Mutational analysis of a minibinder against a Parcubacteria peptidase

The target is a peptidase from the Parcubacteria group, possibly a single domain of it.

Target sequence: MATKFIIHGGFAGHVNDQNDAFFKEILQDTSDNPKVLLVYFAKELDRIPVNKEEDLVQFGRNKGSKSISLQVADEGSFVEQVKNADVIYLHGGNTLKLIETLKKFPRLRELVDGKVVAGESAGAYALSTLFYSKRASGDQASEGLGFVPVQTICHYSGENAEKLPENPKLETLLLPDYQYRVF

Starting binder sequence: SSDLLELVFKAVIRADVRILDESETDEKVKIKFFDEDGKLKASVEPTKENPNQEKTMRLFRKYPDKYEITISD

Folding the sequences together gives this model.
């Protein structure tokens, strides 16, 4: 299959109908036994347990009849983990830390060919070509990894759209919490 | 470290219990623990009737870095 990208605006850990749709979208095109790689590189260590709990709840409640396997990403094993995964899920947190860590793997774009790749908040920024985050970006848009030809604002509340440049090659994504787009 | 591992264990048990309470089918949870070379060293299958909390916590402390959690029907 073609690589499926899912860009999520934030707070995917909340249990609601919109986030249920997001987790069902992640699993929809997978086999009956998908392997999910949970990427917490953006997180501080003391936040990871809460995010693990949220993921177990969200994938568990939305798996239907599938038998899903969840693994936590580790930098030392990351290339092999990605090769074996059906789904790569990039969690939010510190956007620049996430991007710097992922850049250590220059063939990552090739490694995810044919998989489902989802990014929430900072994870959405990492998949984008350009993004604006008040915390991570100064006065101008910043660069993501460019896996998806979009320029993105997550947690969108009606502000800062003007921080994204006019660029006819990039689709502008203004994503409120809980909302997602598929590419 | 041990506090982080305890929270992961509680999350697995909480998800397992909630899935069983909300489903007409028996949901199963399996946790596999691997060494640094990727060799399977242990596994547990907690259930509502036998949560096996003490053994599961001991395994998380012994193999903290590599594990796989499977949730199935």
């Amino acid at each position: 299959m073609a690589t499926k990208f899912i860009i999520h605006g934030g707070f995917a850990g909340h249990v609601n109908d919109q986030n249920d749709a997001f987790f069902k979208e992640i699993l929809q095109d997978t086999s009956d036994n998908p392997k999910v790689l949970l990427v917490y590189f953006a997180k501080e260590l003391d936040r990871i347990p809460v995010n693990k709990e949220e993921d177990l709840v969200q994938f568990g409640r939305n798996k239907g009849s599938k038998s899903i396997s969840l693994q936590v990403a580790d930098e030392g094993s990351f290339v092999e983990q990605v090769k074996n995964a059906d789904v790569i899920y990039l969690h939010g947190g510190n956007t620049l830390k996430l991007i710097e860590t992922l850049k250590k793997f220059p063939r990552l774009r090739e490694l995810v060919d044919g998989k489902v790749v989802a990014g929430e908040s900072a994870g959405a920024y990492a998949l984008s070509t350009l993004f604006y985050s008040k915390r991570a970006s100064g006065d101008q848009a910043s660069e993501g990894l460019g896996f998806v030809p979009v320029q993105t604002i997550c947690h969108y509340s009606g502000e800062n759209a003007e921080k994204l440049p006019e660029n006819p090659k990039l689709e502008t994504l203004l994503l409120p919490d809980y909302q997602y787009r598929v590419f | 470290s041990s506090d982080l591992l305890e929270l992961v264990f509680k999350a697995v048990i909480r998800a397992d219990v909630r899935i069983l309470d909300e489903s007409e089918t028996d949901e199963k949870v399996k946790i596999k623990f691997f060494d640094e070379d990727g060799k399977l060293k242990a596994s547990v299958e907690p259930t509502k009737e036998n949560p096996n909390q003490e053994k599961t916590m001991r395994l998380f402390r012994k193999y903290p870095d590599k594990y796989e959690i499977t949730i199935s029907d």

All structures and binding outcomes here are computed predictions, with no affinity measurements behind them.

Step 1 mutates Val8 to Asp in the binder's first helix, and predicted affinity increases greatly. The starting binder has no reliable placement on the target, whereas Asp8 now lies against target Lys52 and forms a salt bridge. This charge pairing, unavailable to valine, probably helps anchor the helix. The mutation is carried forward.

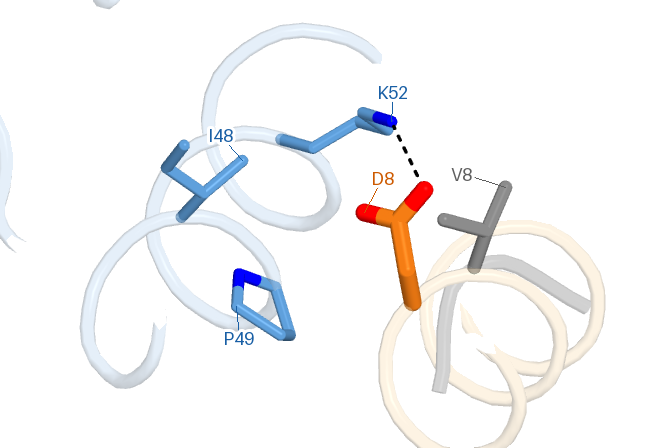
Val8 to Asp near target Pro49 and Lys52, with the old binder laid onto the new pose (old side chain gray, new orange, target residues blue). Each close-up shows one of several predicted models, with close polar atoms joined by dashes; the text goes by what most predictions agree on, which may be fewer bonds.

Step 2 combines Asp8 to Glu, Glu24 to Lys, Phe33 to Tyr and Thr70 to Ile, and predicted binding is much weaker. No dependable complex emerges. Previously, Asp8 paired with target Lys52 and Thr70 hydrogen-bonded to target Ser69, while the other two residues had no stable contact. Disturbing either polar link could contribute, but the effects are not separated.

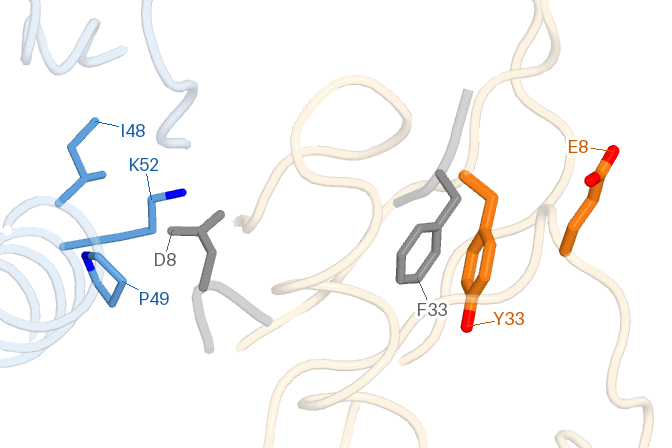
Asp8 to Glu and Phe33 to Tyr, laid onto the earlier pose, with target Pro49 and Lys52.

Step 3 tests Phe33 to Tyr alone, in the first strand, and predicted affinity decreases sharply. Neither ring consistently touches the target, and a new contact between binder Ile71 and target Leu56 does not explain the loss. The added hydroxyl may disturb the binder's own packing. This mutation could also account for the result of step 2.

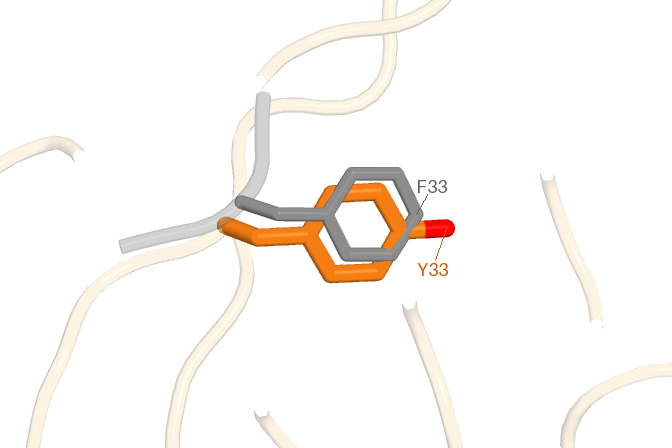
Phe33 to Tyr, with no target residue near enough to be drawn.

Step 4 introduces Ser43 to Ala, Phe60 to Met and Asp73 to Asn, giving stronger predicted binding. Binder positions 43, in the second strand, and 60, in the second helix, stay off the interface. At the chain end, Asn73 replaces a salt bridge to target Lys63 with a hydrogen bond. Target Leu56 also exchanges contact with binder Val12 for Ile71. No single cause is evident, and all three mutations are kept.

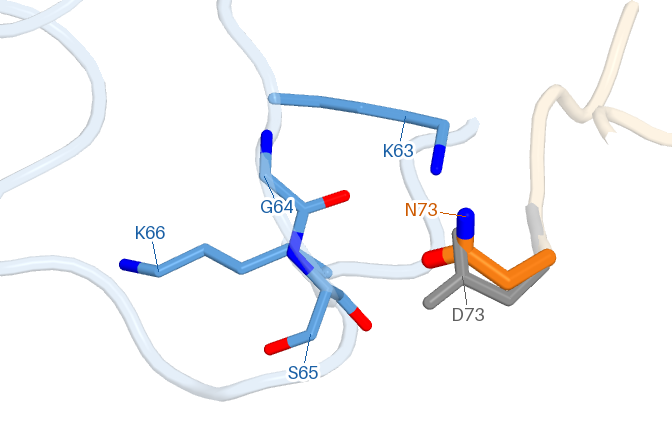
Asp73 to Asn beside the target loop from Lys63 through Lys66.

In step 5, Leu7 to Phe, Ala15 to Leu, Ile69 to Phe and Ser72 to Asn produce a large decrease in predicted affinity. The binder can no longer be placed reliably. Beforehand, Leu7 met target Pro49, Ala15 sat against target Glu53 and Leu56, and third-strand Ile69 and Ser72 touched target Leu56 and Ser67, respectively. Every replacement is larger, which suggests crowding.

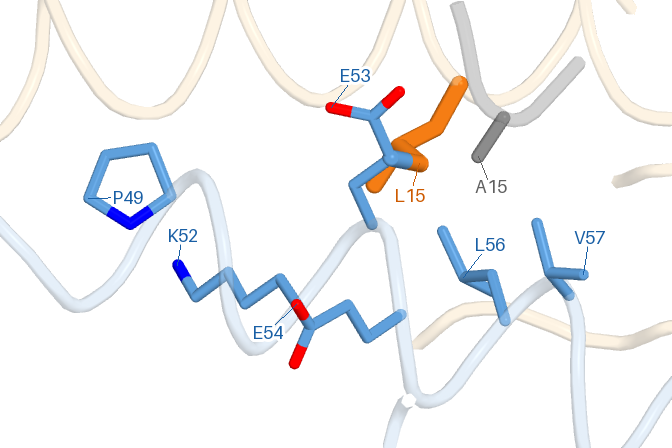
Ala15 to Leu near target Glu53, Leu56 and Val57.

Step 6 brings Arg18 to Asp, Glu27 to Val and Thr70 to Ile, and predicted binding becomes far weaker. The bound arrangement is uncertain. The original residues supplied salt bridges to target Glu53 and Lys63 and a hydrogen bond to target Ser69, respectively. Asp18 might repel the target glutamate, and Ile70 lacks threonine's hydrogen-bonding hydroxyl.

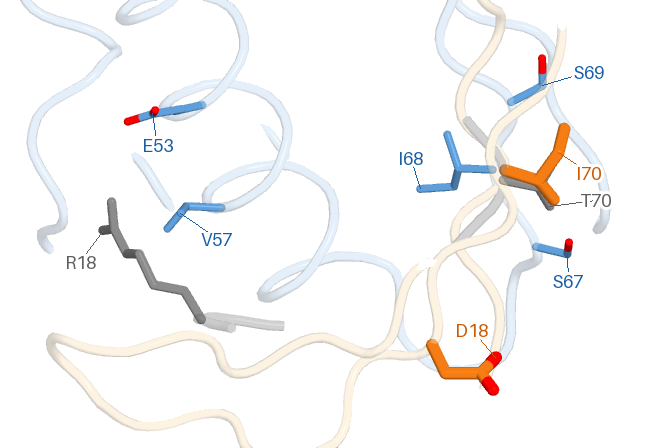
Thr70 to Ile and Arg18 to Asp, with target Glu53, Val57 and Ser69.

With Asp16 to Ile, Glu27 to Val, Pro46 to Leu and Gln53 to Leu in step 7, predicted affinity increases. Of these, only loop residue 27 steadily contacts the target, trading its salt bridge with target Lys63 for packing against it. Elsewhere, binder Val12 regains target Leu56, and binder Ile19 reaches target Val57 and Gly60. Binder Arg18 loses its salt bridge to target Glu53, and Ile71 leaves target Leu56. Better nonpolar packing along the first helix may outweigh these losses. All four mutations enter the best design so far.

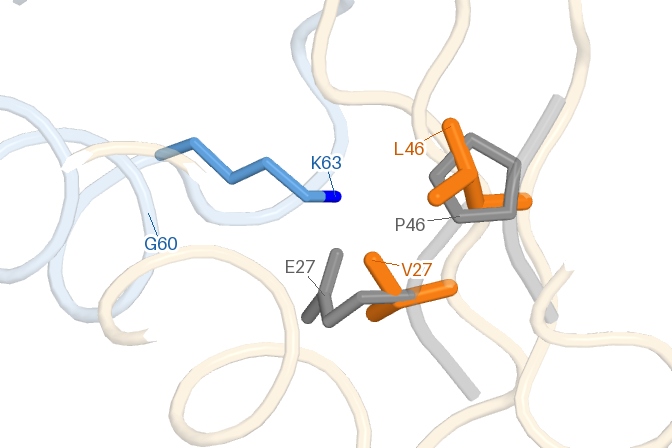
Glu27 to Val and Pro46 to Leu, with target Gly60 and Lys63.

Step 8 changes Ile19 to Phe in the first helix, and predicted binding is much weaker. The ring meets target Leu56, Val57 and Gly60, as isoleucine did, but binder Val27 loses target Lys63 and binder Ile71 loses target Leu70. The bulkier side chain may wedge the neighboring surfaces apart.

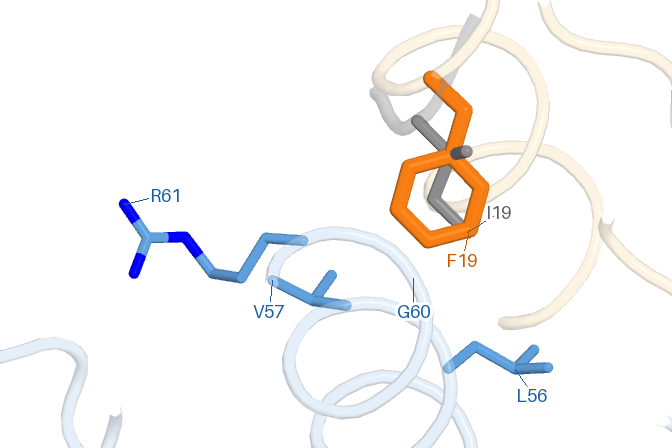
Ile19 to Phe among target Leu56, Val57, Gly60 and Arg61.

Step 9, Leu7 to Ile, leaves predicted affinity essentially unchanged. Either isomer rests on target Pro49, apparently offering a similar nonpolar surface. Binder Asp8 and Ala11 gain contacts with target Pro49 and Glu53, respectively, while binder Arg18 approaches the like-charged target Arg61. Leu7 is retained.

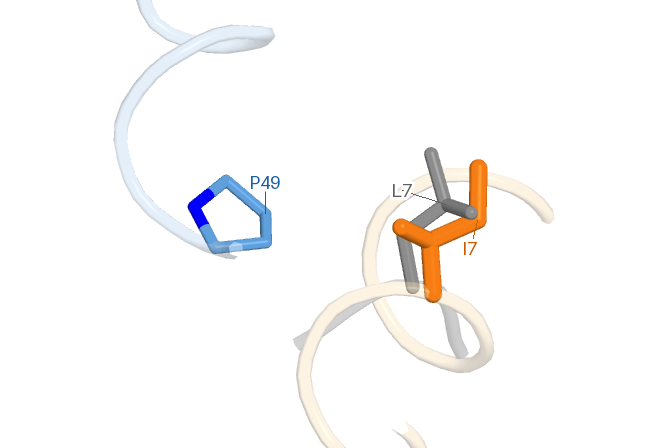
Leu7 to Ile next to target Pro49.

Step 10 applies Ala11 to Arg, Val12 to Trp, Ile19 to Tyr and Ile71 to Thr, and predicted affinity decreases greatly. Arg11 keeps target Pro49, but Trp12 contacts target Lys52 instead of Leu56, and Tyr19 loses target Val57. Thr71 preserves the backbone hydrogen bond to target Ile68, yet gives up target Gly60 and Leu70 while gaining Leu56. Despite some new contacts elsewhere, binder Leu4 and Leu7 lose their packing, suggesting that the large side chains displace the helix.

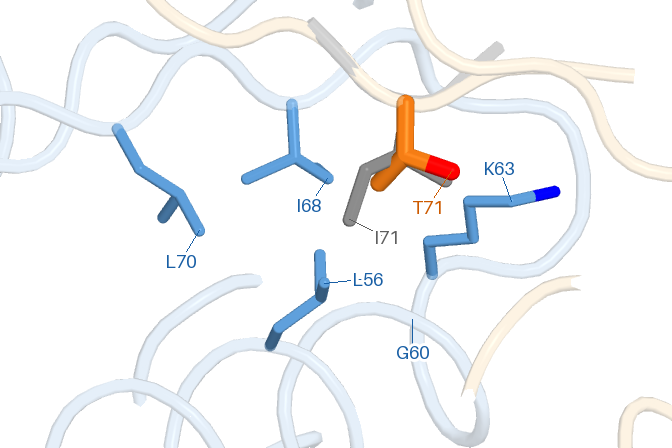
Ile71 to Thr with target Leu56, Gly60, Lys63, Ile68 and Leu70.

Glu22 to Lys, Ile69 to Arg and Ile71 to Asn make up step 11, where predicted binding is far weaker. No trustworthy pose results. Glu22 only grazed target Arg61, but the two isoleucines formed backbone hydrogen bonds to target Leu70 and Ile68. Ile69 also covered target Leu56, and Ile71 lay against target Gly60, Lys63 and Leu70. Charged or polar replacements probably suit this largely nonpolar patch poorly.

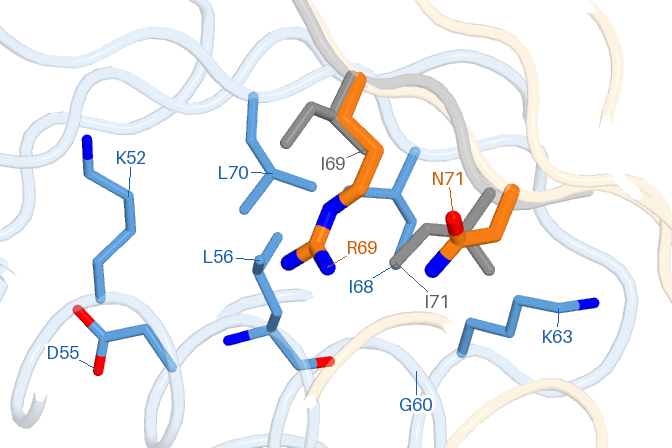
Ile71 to Asn and Ile69 to Arg, laid onto the earlier pose, near target Leu56, Ile68 and Leu70.

Step 12 combines Ala11 to Gln, Arg14 to Phe, Arg18 to Ala and Ser72 to Asn, with a steep decrease in predicted affinity. Phe14 cannot form arginine's salt bridge and only brushes target Glu53, while Ala18 no longer reaches target Val57. Gln11 and Asn72 keep their positions' contacts, but binder Leu4, Ile19 and Val27 each lose packing. Removal of the helix arginines is a plausible cause, though not an isolated one.

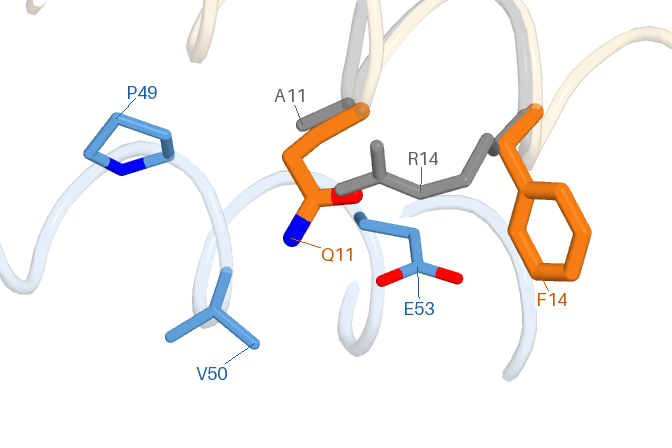
Ala11 to Gln and Arg14 to Phe near target Pro49, Val50 and Glu53.

After Leu7 to Val in step 13, predicted binding is about as strong as before. The shorter side chain still reaches target Pro49, so this helix position seems tolerant of different aliphatic shapes. The mutation is not carried forward.

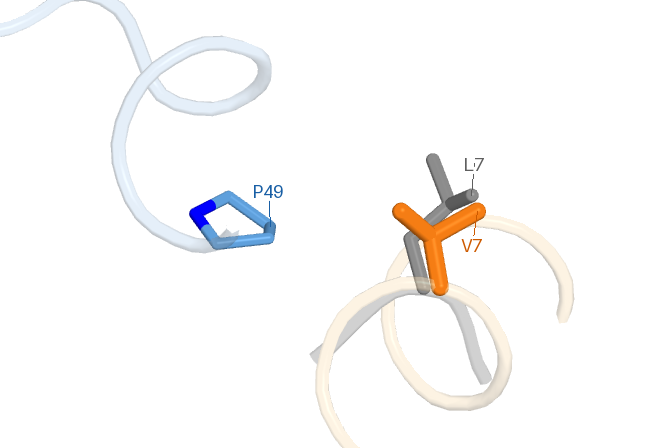
Leu7 to Val beside target Pro49.

Step 14 introduces Asp21 to Lys, Glu22 to Ser and Glu54 to Asp, and predicted affinity holds roughly level. Binder positions 21 and 54 remain off the interface, and Ser22 gives up only a marginal contact with target Arg61. Binder Arg18 recovers its salt bridge to target Glu53 without a net benefit. The best design so far stands.

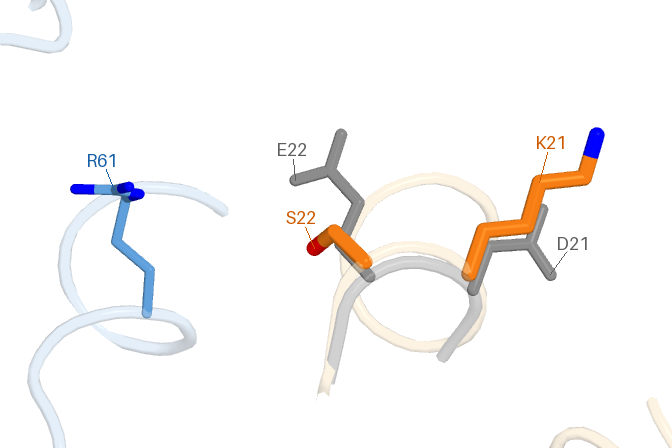
Glu22 to Ser and Asp21 to Lys, with target Arg61.

Step 15 mutates Ala15 to Pro, and predicted binding is weaker. Proline keeps alanine's contacts with target Glu53 and Leu56, but binder Leu4, Arg18 and Ile19 lose target Asp46, Val57 and Leu56, respectively. Proline cannot donate a backbone hydrogen bond and probably distorts the first helix.

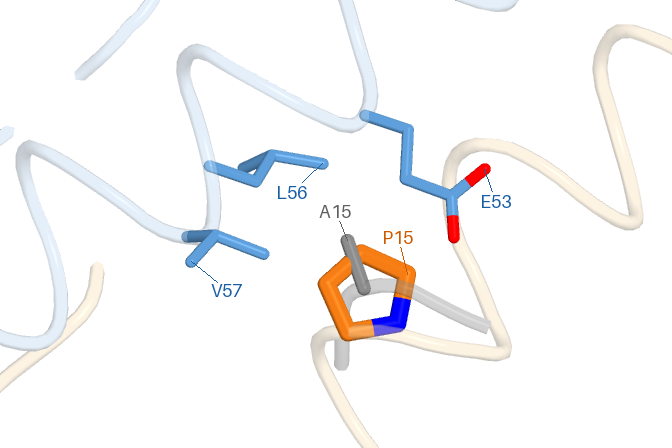
Ala15 to Pro with target Glu53, Leu56 and Val57.

Step 16, Glu22 to Leu, makes no appreciable difference to predicted affinity. The faint contact with target Arg61 disappears, and binder Arg18 again pairs with target Glu53. As with serine, the result suggests that this helix position is peripheral. Glu22 stays.

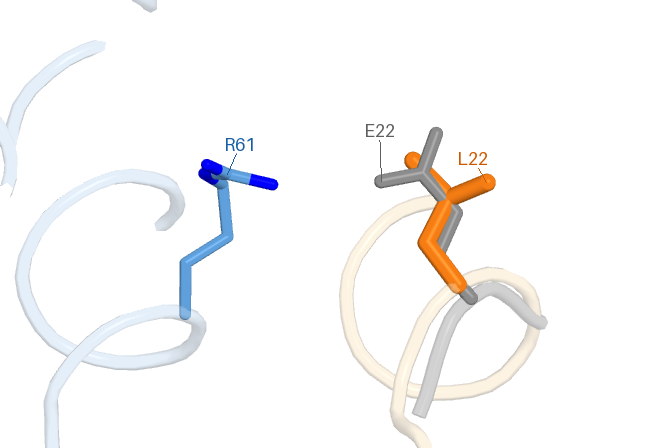
Glu22 to Leu near target Arg61.

Step 17 applies Arg14 to Asn, Val27 to Ile, Glu68 to Arg and Ile71 to Val, and predicted affinity decreases sharply. Asn14 loses the salt bridge to target Glu53, and Ile27 scarcely meets target Lys63. In the third strand, Arg68 keeps target Gln71 but loses Ser69, and Thr70 also loses its hydrogen bond to that serine. The shorter Val71 no longer reaches target Gly60 or Leu70. Losses in both helix and strand probably contribute.

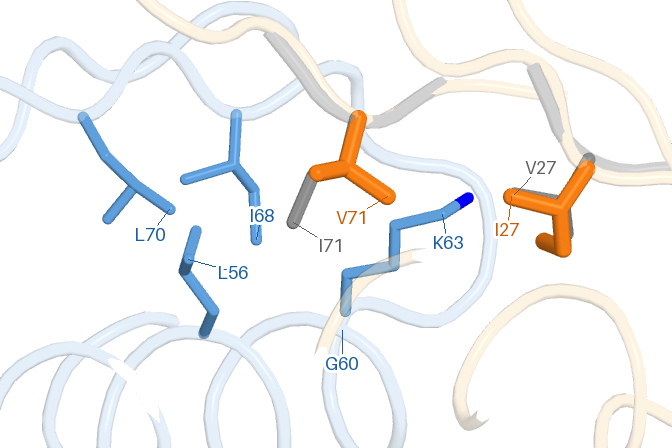
Ile71 to Val and Val27 to Ile, with target Gly60, Lys63 and Leu70.

The best design overall comes from step 7, and its predicted binding is much stronger than that of the starting binder. It carries Val8 to Asp, Asp16 to Ile, Glu27 to Val, Ser43 to Ala, Pro46 to Leu, Gln53 to Leu, Phe60 to Met and Asp73 to Asn, and its interface is modelled with confidence.

Final binder sequence: SSDLLELDFKAVIRAIVRILDESETDVKVKIKFFDEDGKLKAAVELTKENPNLEKTMRLMRKYPDKYEITISN

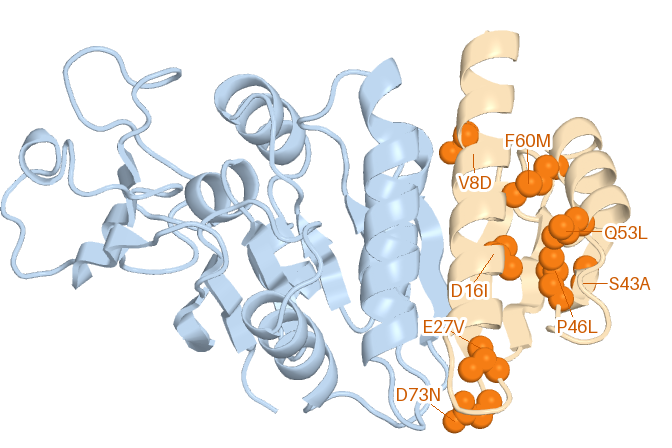
The final complex, with the target pale blue, the binder pale orange and the side chains that differ from the start as orange spheres.

Against this target, the predictions favor a binder that lays a helix along the target surface from Leu45 to Gly60 and pairs a strand with target Ile68 through Leu70. On the binder helix, they favor Asp8 opposite target Lys52, the only gain traced to a single mutation, and, less certainly, Arg14 opposite target Glu53. Leu4, Val12, Ile19 and the small Ala11 and Ala15 supply the helix's nonpolar packing. Binder position 7 accepts leucine, isoleucine or valine, and position 22 is permissive. On the binder strand, the predictions favor aliphatic Ile69 and Ile71 against target Leu56 and Leu70, with polar Thr70 facing target Ser69, although this evidence comes from combined mutations. They disfavor an aromatic ring at binder position 19, proline at 15 and tyrosine at 33, as well as combinations that enlarge the helix's contact residues, remove its arginines or make the strand's isoleucines polar.